Mutating a nanobody against an Arabidopsis Gnk2-homologous domain

Our target is the Gnk2-homologous domain of cysteine-rich repeat secretory protein 55 from Arabidopsis thaliana: TGAGLIYFNVANVTEIDPKKFDNELGALFDKIRSEAVLPKNKGLGKGKTKLTPFVTLNGLVQCTRDLSELDCAQCFATAVGSFMTTCHNKKGCRVLYSSCYVRYEFYPF

Our starting binder is a nanobody of 115 residues: QVQLQESGGGLVQAGGSLRLSCAVSGITASDAIVYWYRQAPGKQRELVAIIYLDDYPIYADSAKGRFTISRDNTKNTVYLQMDNLKPEDTAVYYCNANVELSNYWGQGTQVTVSS

Predicted starting complex, target first:
């Protein structure tokens, strides 16, 4: 796309069903971006969820501090959309916009 | 199947009020981040309000102080209460839900504010 920079792990998810992965990834990012927009969290949301007893999905969303609440919310919504397109079924993805950053990995970061 | 249906639009005089409803089926509305957008003729669709999972609301500058987004879990419905309406609020209003990285849109409801 022309909207930002996307870096992804070329390895495909094999540890769980792809649809279950999509659901878990989506739920994690719904939660952490809801947290990030609260004023006390200053545009930062972090979290993790276990995909299996041995595999943990780690996620982060972050806006620049000068971005309005509305612009931050829009940036997050757009950026996480790449998880279902360019990054679909990958074991990691980083989406870098000028005003926000979203990332997931199968390892802590 | 997730479906969103807007209602509550219509013609109103400037200074009046309308309450838009976004009825949600196929999912629990409290599990979704719900957006209200609007699109006036010849203009790009613009975000008006958001309600997050913990009911935290965000508003566009044009809506602050006049519009209120809320959720009624007993009716599985998200509302946009619009007060002190102005002619520039005339647009088709759409609700949108993001659920686990999927986007769902309603059909839109027309709001027309006469001077």
């Amino acid at each position: 796309t022309g909207a930002g920079l996307i870096y992804f792990n070329v390895a495909n998810v094999t540890e769980i069903d792809p649809k279950k992965f999509d659901n878990e990834l989506g739920a994690l990012f719904d939660k952490i971006r809801s947290e990030a927009v609260l004023p006390k969290n200053k545009g930062l949301g972090k979290g993790k969820t276990k995909l299996t007893p041995f595999v943990t999905l780690n996620g982060l969303v972050q806006c620049t501090r000068d971005l309005s609440e509305l612009d931050c919310a829009q940036c997050f919504a757009t950026a996480v959309g790449s998880f279902m397109t360019t990054c679909h079924n990958k074991k990691g993805c980083r989406v870098l916009y000028s005003s926000c950053y979203v990332r997931y990995e199968f390892y802590p970061f | 199947q997730v479906q969103l249906q807007e209602s509550g639009g219509g013609l109103v005089q400037a200074g009046g009020s309308l309450r838009l409803s976004c009825a949600v089926s196929g999912i629990t509305a409290s599990d979704a981040i719900v957006y209200w957008y609007r699109q006036a003729p010849g203009k790009q669709r613009e975000l008006v309000a958001i309600i997050y999972l913990d009911d935290y609301p965000i508003y566009a500058d044009s809506a602050k102080g006049r519009f209120t987004i809320s959720r009624d879990n007993t009716k599985n419905t998200v509302y946009l209460q619009m007060d002190n309406l102005k002619p520039e609020d005339t647009a088709v209003y759409y609700c949108n839900a993001n659920v686990e990285l999927s986007n769902y849109w309603g059909q839109g409801t027309q709001v027309t504010v006469s001077s």

The site is mostly helical. One stretch of the target, from Asp22 to Pro39, presents Leu25, Gly26, Asp30, Arg33, Ser34 and Val37. Another, from Glu69 to Met84, adds Leu70 and a hydrophobic group made of Val80, Phe83 and Met84. Residues are numbered sequentially along each chain, without an antibody numbering scheme.

Every structure and every effect on binding here is predicted by computer, not measured. We compare each candidate with the current lead, which at first is the starting nanobody.

We begin with Pro57Thr in CDR2, where the proline makes no lasting contact with the target. Predicted binding is essentially unchanged. Threonine makes none either, so the position seems to contribute little, and we keep proline.

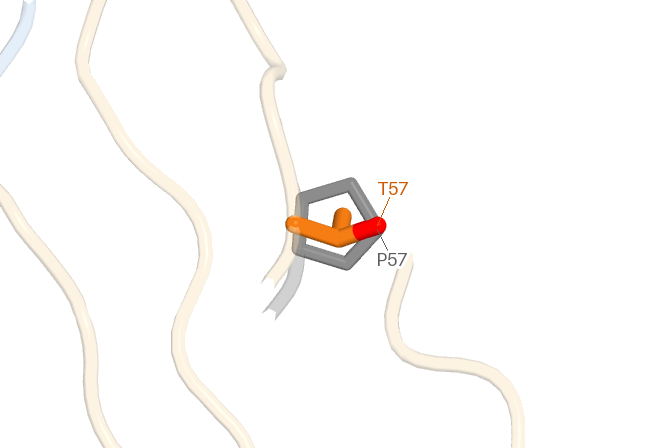
Pro57Thr, with no target residue near enough to draw; in the close-ups the old side chain is gray, the new one orange and target residues blue. Dashes in these pictures mark polar contacts in a single prediction; some don't hold up in repeat predictions, and the text doesn't count them.

Next is Leu53Asp, at a CDR2 leucine that rests against the target's Asp30. This is expected to reduce affinity sharply, and we discard it. The complex can no longer be modelled with confidence, so we have no new contacts to read. Plausibly, a carboxylate beside Asp30 trades a nonpolar contact for repulsion.

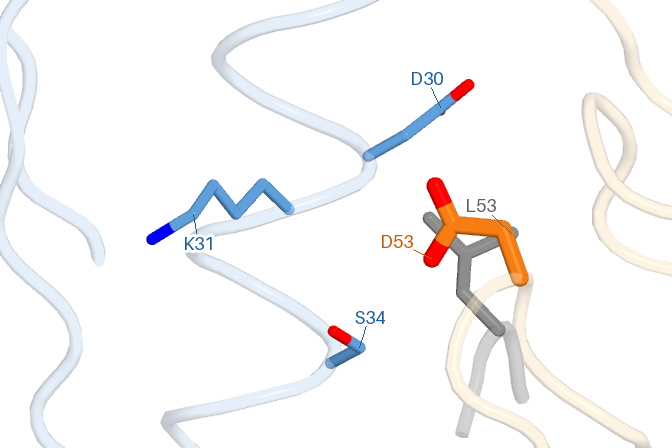
Leu53Asp with the target's Asp30, Lys31 and Ser34.

In CDR1, Tyr35Gly removes a side chain that hydrogen-bonds to the target's Arg33. The candidate badly underperforms in silico, and the tyrosine stays. Again no reliable binding arrangement emerges. The lost bond may matter, but glycine in place of a large ring could also unsettle the nanobody's own binding face.

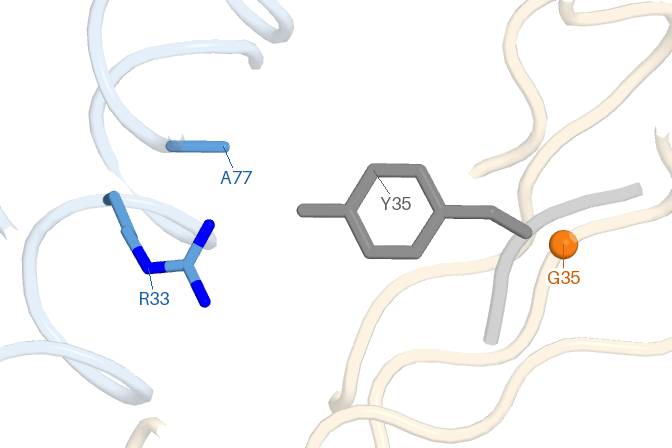
Tyr35Gly with the target's Arg33 and Ala77.

Back in CDR2, Tyr52Val changes a residue lying against the target's Ser34 and Val37. It is predicted to boost binding greatly and becomes the current lead. Valine keeps both contacts. Around it, the binder's Ile50 now reaches the target's Leu70 and the backbone of Leu53 hydrogen-bonds to Ser34, although Ile33 loses touch with Asp30. The smaller side chain probably lets the loop settle closer to the helix.

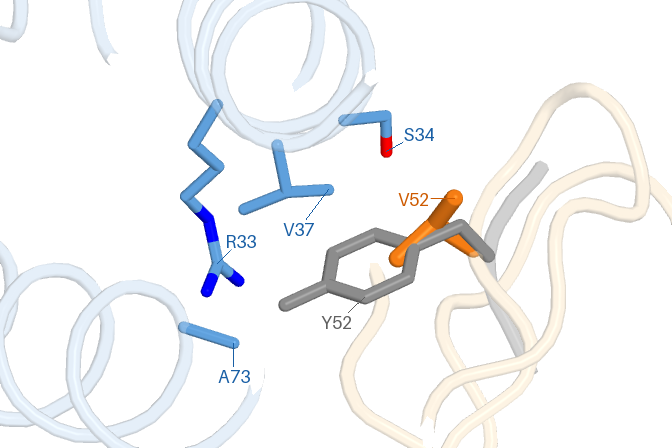
Tyr52Val with the target's Arg33, Ser34, Val37 and Ala73.

Now take Leu53Ala. In the current lead, this leucine touches the target's Asp30 and Ser34, besides making that backbone bond. We see a large drop in predicted affinity and keep leucine. Alanine preserves the hydrogen bond but gives up both packing contacts, and the binder's Glu100 loses the target's Ala27. The backbone bond alone apparently cannot stand in for side-chain bulk.

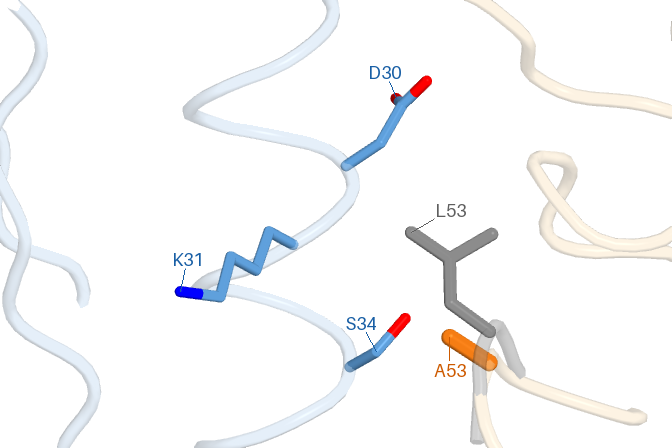
Leu53Ala with the target's Asp30, Lys31 and Ser34.

Glu100Gly takes us to CDR3, where the glutamate lies along the target's Asn23, Gly26 and Ala27 and bonds to Asp30 through its backbone. The mutation is expected to enhance affinity, and we carry it forward. Glycine retains only the backbone bond. The binder's Ile33 regains Asp30, while Leu101 picks up the target's Asp22 and lets go of Val80. Removing a negative charge near Asp22 and Asp30 may be worth more than the lost packing, or glycine may simply let the loop fit more easily.

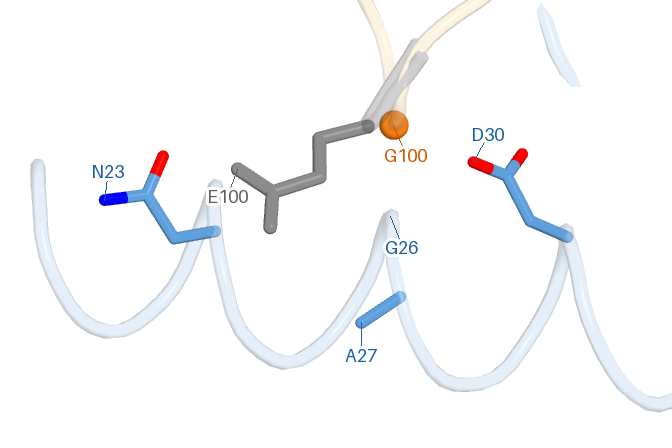
Glu100Gly with the target's Asn23, Gly26, Ala27 and Asp30.

Consider Tyr56Glu. This CDR2 tyrosine covers the target's Leu38, Pro39 and Glu69, and hydrogen-bonds to that glutamate. The change is predicted to diminish binding, so we leave it behind. Only the Leu38 contact survives, and the binder's Val52 comes away from Val37. A carboxylate lacks the ring's broad surface, cannot ordinarily donate a hydrogen bond, and likely repels Glu69.

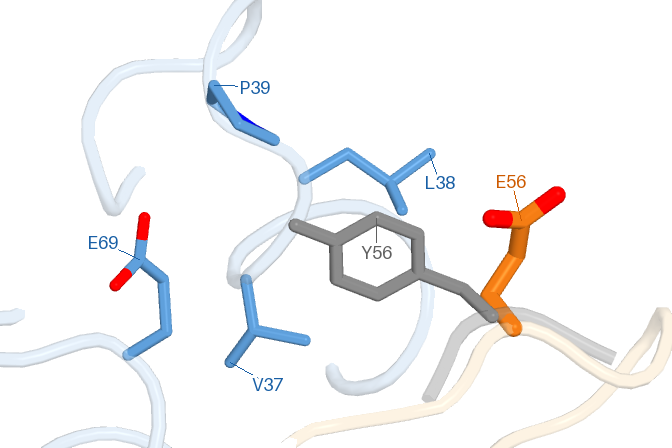
Tyr56Glu with the target's Val37, Leu38, Pro39 and Glu69.

With Leu101Phe, we alter the CDR3 residue touching the target's Asp22, Leu25, Gly26, Phe83 and Met84. This candidate outperforms the current lead in silico and takes its place. Phenylalanine exchanges the Asp22 contact for Val80 and holds the rest. Its partners are now all nonpolar, and the larger ring probably fills this patch more completely.

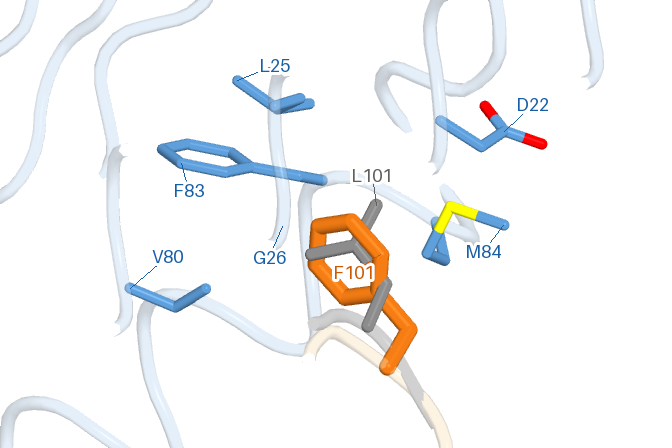
Leu101Phe with the target's Asp22, Leu25, Gly26, Val80, Phe83 and Met84.

Leu53Ala comes up again, now with both CDR3 mutations present and the leucine still engaging the target's Asp30 and Ser34. It is expected to reduce affinity, though less severely than before, and is not kept. Alanine merely grazes Ser34, this time without the backbone bond. The improved CDR3 may cushion the loss, but the contacts do not explain the milder penalty.

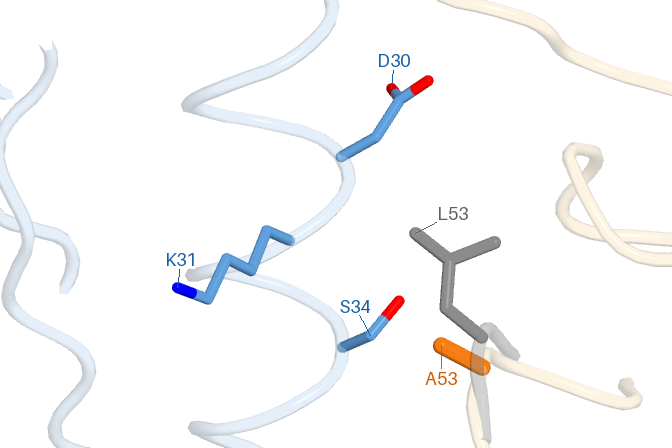
Leu53Ala in the updated nanobody, with the target's Asp30, Lys31 and Ser34.

Tyr59Phe takes the hydroxyl off a CDR2 residue that only brushes the target's Leu70. In silico the two designs are about level, so tyrosine remains. Phenylalanine makes the same faint contact, which suggests the hydroxyl does little for binding.

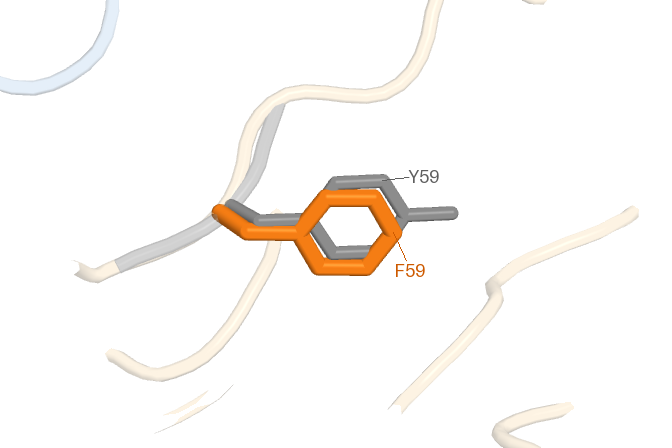
Tyr59Phe, with no target residue close enough to be drawn.

What about Leu53Pro, replacing the leucine that contacts the target's Asp30 and bonds to Ser34? It underperforms in silico and is set aside. Proline hardly reaches Ser34, and the binder's Val52 loses Val37. Proline has no amide hydrogen and restricts the backbone, so it may distort the loop as well as sharing alanine's short reach.

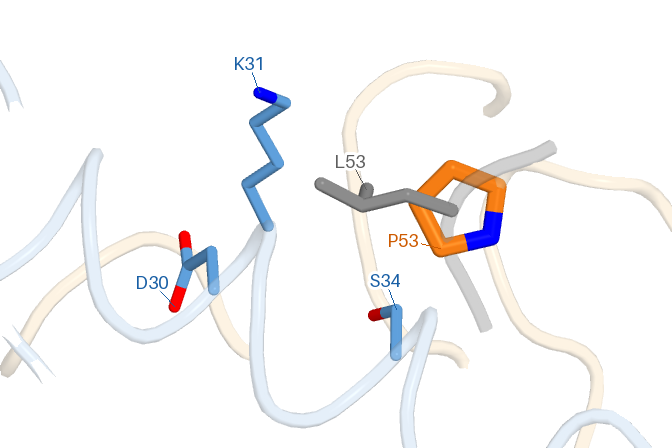
Leu53Pro with the target's Asp30, Lys31 and Ser34.

Tyr56His returns us to the tyrosine over the target's Leu38, Pro39 and Glu69. Affinity is expected to stay about the same, and the current lead stands. Histidine touches Val37, Leu38 and Pro39 and still hydrogen-bonds to Glu69. Taken with the glutamate result, this suggests that the position needs a ring able to donate a hydrogen bond.

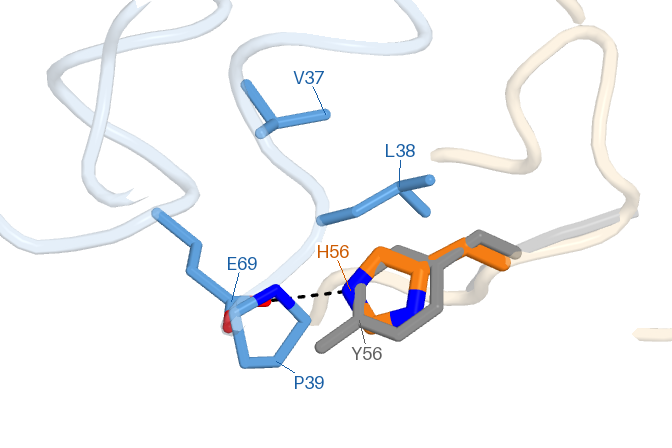
Tyr56His with the target's Val37, Leu38, Pro39 and Glu69.

Leu53Phe puts an aromatic ring where leucine meets the target's Asp30 and Ser34. The predicted effect is neutral, and we stay with leucine. Phenylalanine preserves those contacts and the backbone bond, and also reaches Lys31. Nonpolar bulk seems to be the requirement, with nothing evident to gain beyond leucine's size.

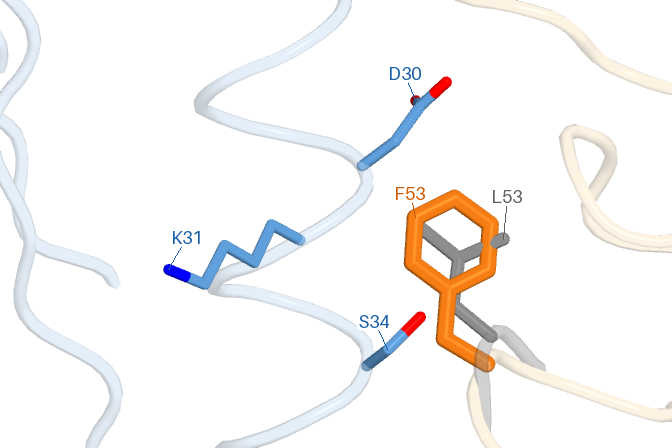
Leu53Phe with the target's Asp30, Lys31 and Ser34.

In CDR3, Asn98Gln lengthens a side chain that hydrogen-bonds to the target's Arg33. Computed binding hardly moves, so asparagine is retained. Glutamine makes the same bond, presumably because either amide can offer its oxygen to the arginine.

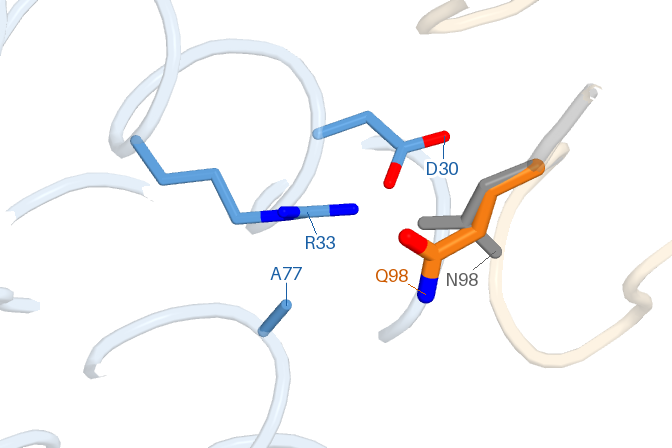
Asn98Gln with the target's Asp30, Arg33 and Ala77.

Then comes Val52Trp, at the valine seated against the target's Ser34 and Val37. It is predicted to diminish binding, and valine stays. Tryptophan keeps both contacts and adds Arg33 and Ala73, and the binder's Tyr56 gains Val37. However, the binder's Ile33 loses Arg33 and Ile50 loses Leu70. That last contact was also missing with tyrosine at 52, so a big ring here probably props its neighbours away from the target.

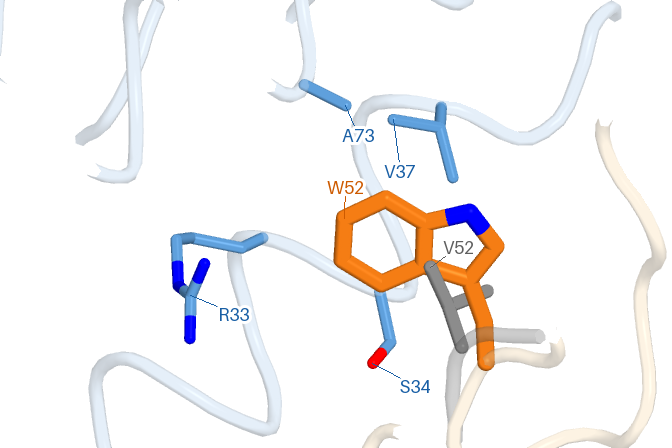
Val52Trp with the target's Arg33, Ser34, Val37 and Ala73.

Tyr59Val removes the whole ring from the residue that skims the target's Leu70. The candidate performs much like the current lead in silico and is not adopted. Valine touches Leu70 just as lightly, so this position appears peripheral.

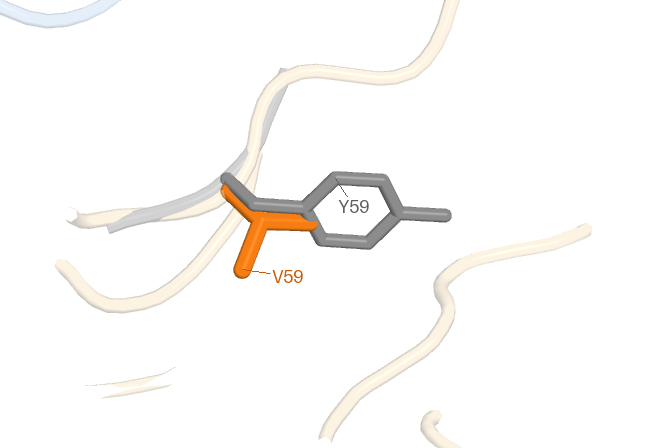
Tyr59Val, with no target residue near enough to appear.

Ile58Asp changes a CDR2 residue nestled among the target's Val37, Glu69 and Leu70. It is expected to reduce affinity substantially, and we keep isoleucine. Aspartate still touches Leu70, but loses Val37 and brings its negative charge close to Glu69. The binder's Tyr56 also loses both its hydrogen bond and its packing with Glu69. Repulsion likely disrupts this corner of the interface, on top of the lost hydrophobic contact.

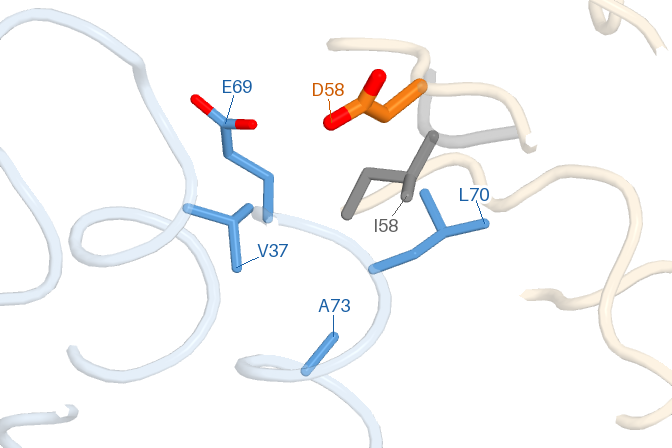
Ile58Asp with the target's Val37, Glu69, Leu70 and Ala73.

The best design overall is therefore Tyr52Val + Glu100Gly + Leu101Phe. It far outperforms the starting nanobody in silico, and its interface is modelled with confidence.

Here is its sequence: QVQLQESGGGLVQAGGSLRLSCAVSGITASDAIVYWYRQAPGKQRELVAIIVLDDYPIYADSAKGRFTISRDNTKNTVYLQMDNLKPEDTAVYYCNANVGFSNYWGQGTQVTVSS

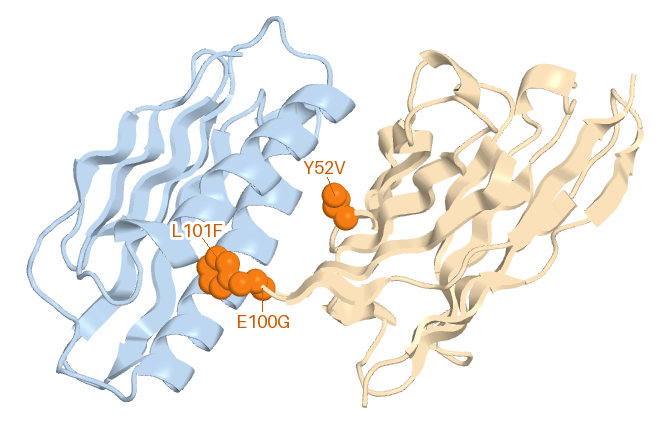
The whole final complex, with the target pale blue, the binder pale orange and the side chains that differ from the start as orange spheres.

So what does this target want from a binder? In CDR3, the predictions favor phenylalanine at 101 against the target's Leu25, Val80, Phe83 and Met84, glycine at 100 with its backbone bonded to Asp30, and an amide at 98 for Arg33. In CDR2, they favor compact valine at 52, leucine or phenylalanine at 53, tyrosine or histidine at 56 to bond with Glu69, and hydrophobic isoleucine at 58. The binder's Ile33, Leu47 and Ile50 complete the modelled interface. Tyr35 is worth keeping too, although it is not among the final design's direct contacts, while positions 57 and 59 tolerate the changes tried.

The predictions argue against large rings at 52, alanine or proline at 53, and glycine at 35. Most consistently, they disfavor acidic side chains near the target's Asp30 and Glu69: adding one at binder position 53, 56 or 58 lowers predicted binding, and removing the one at 100 raises it.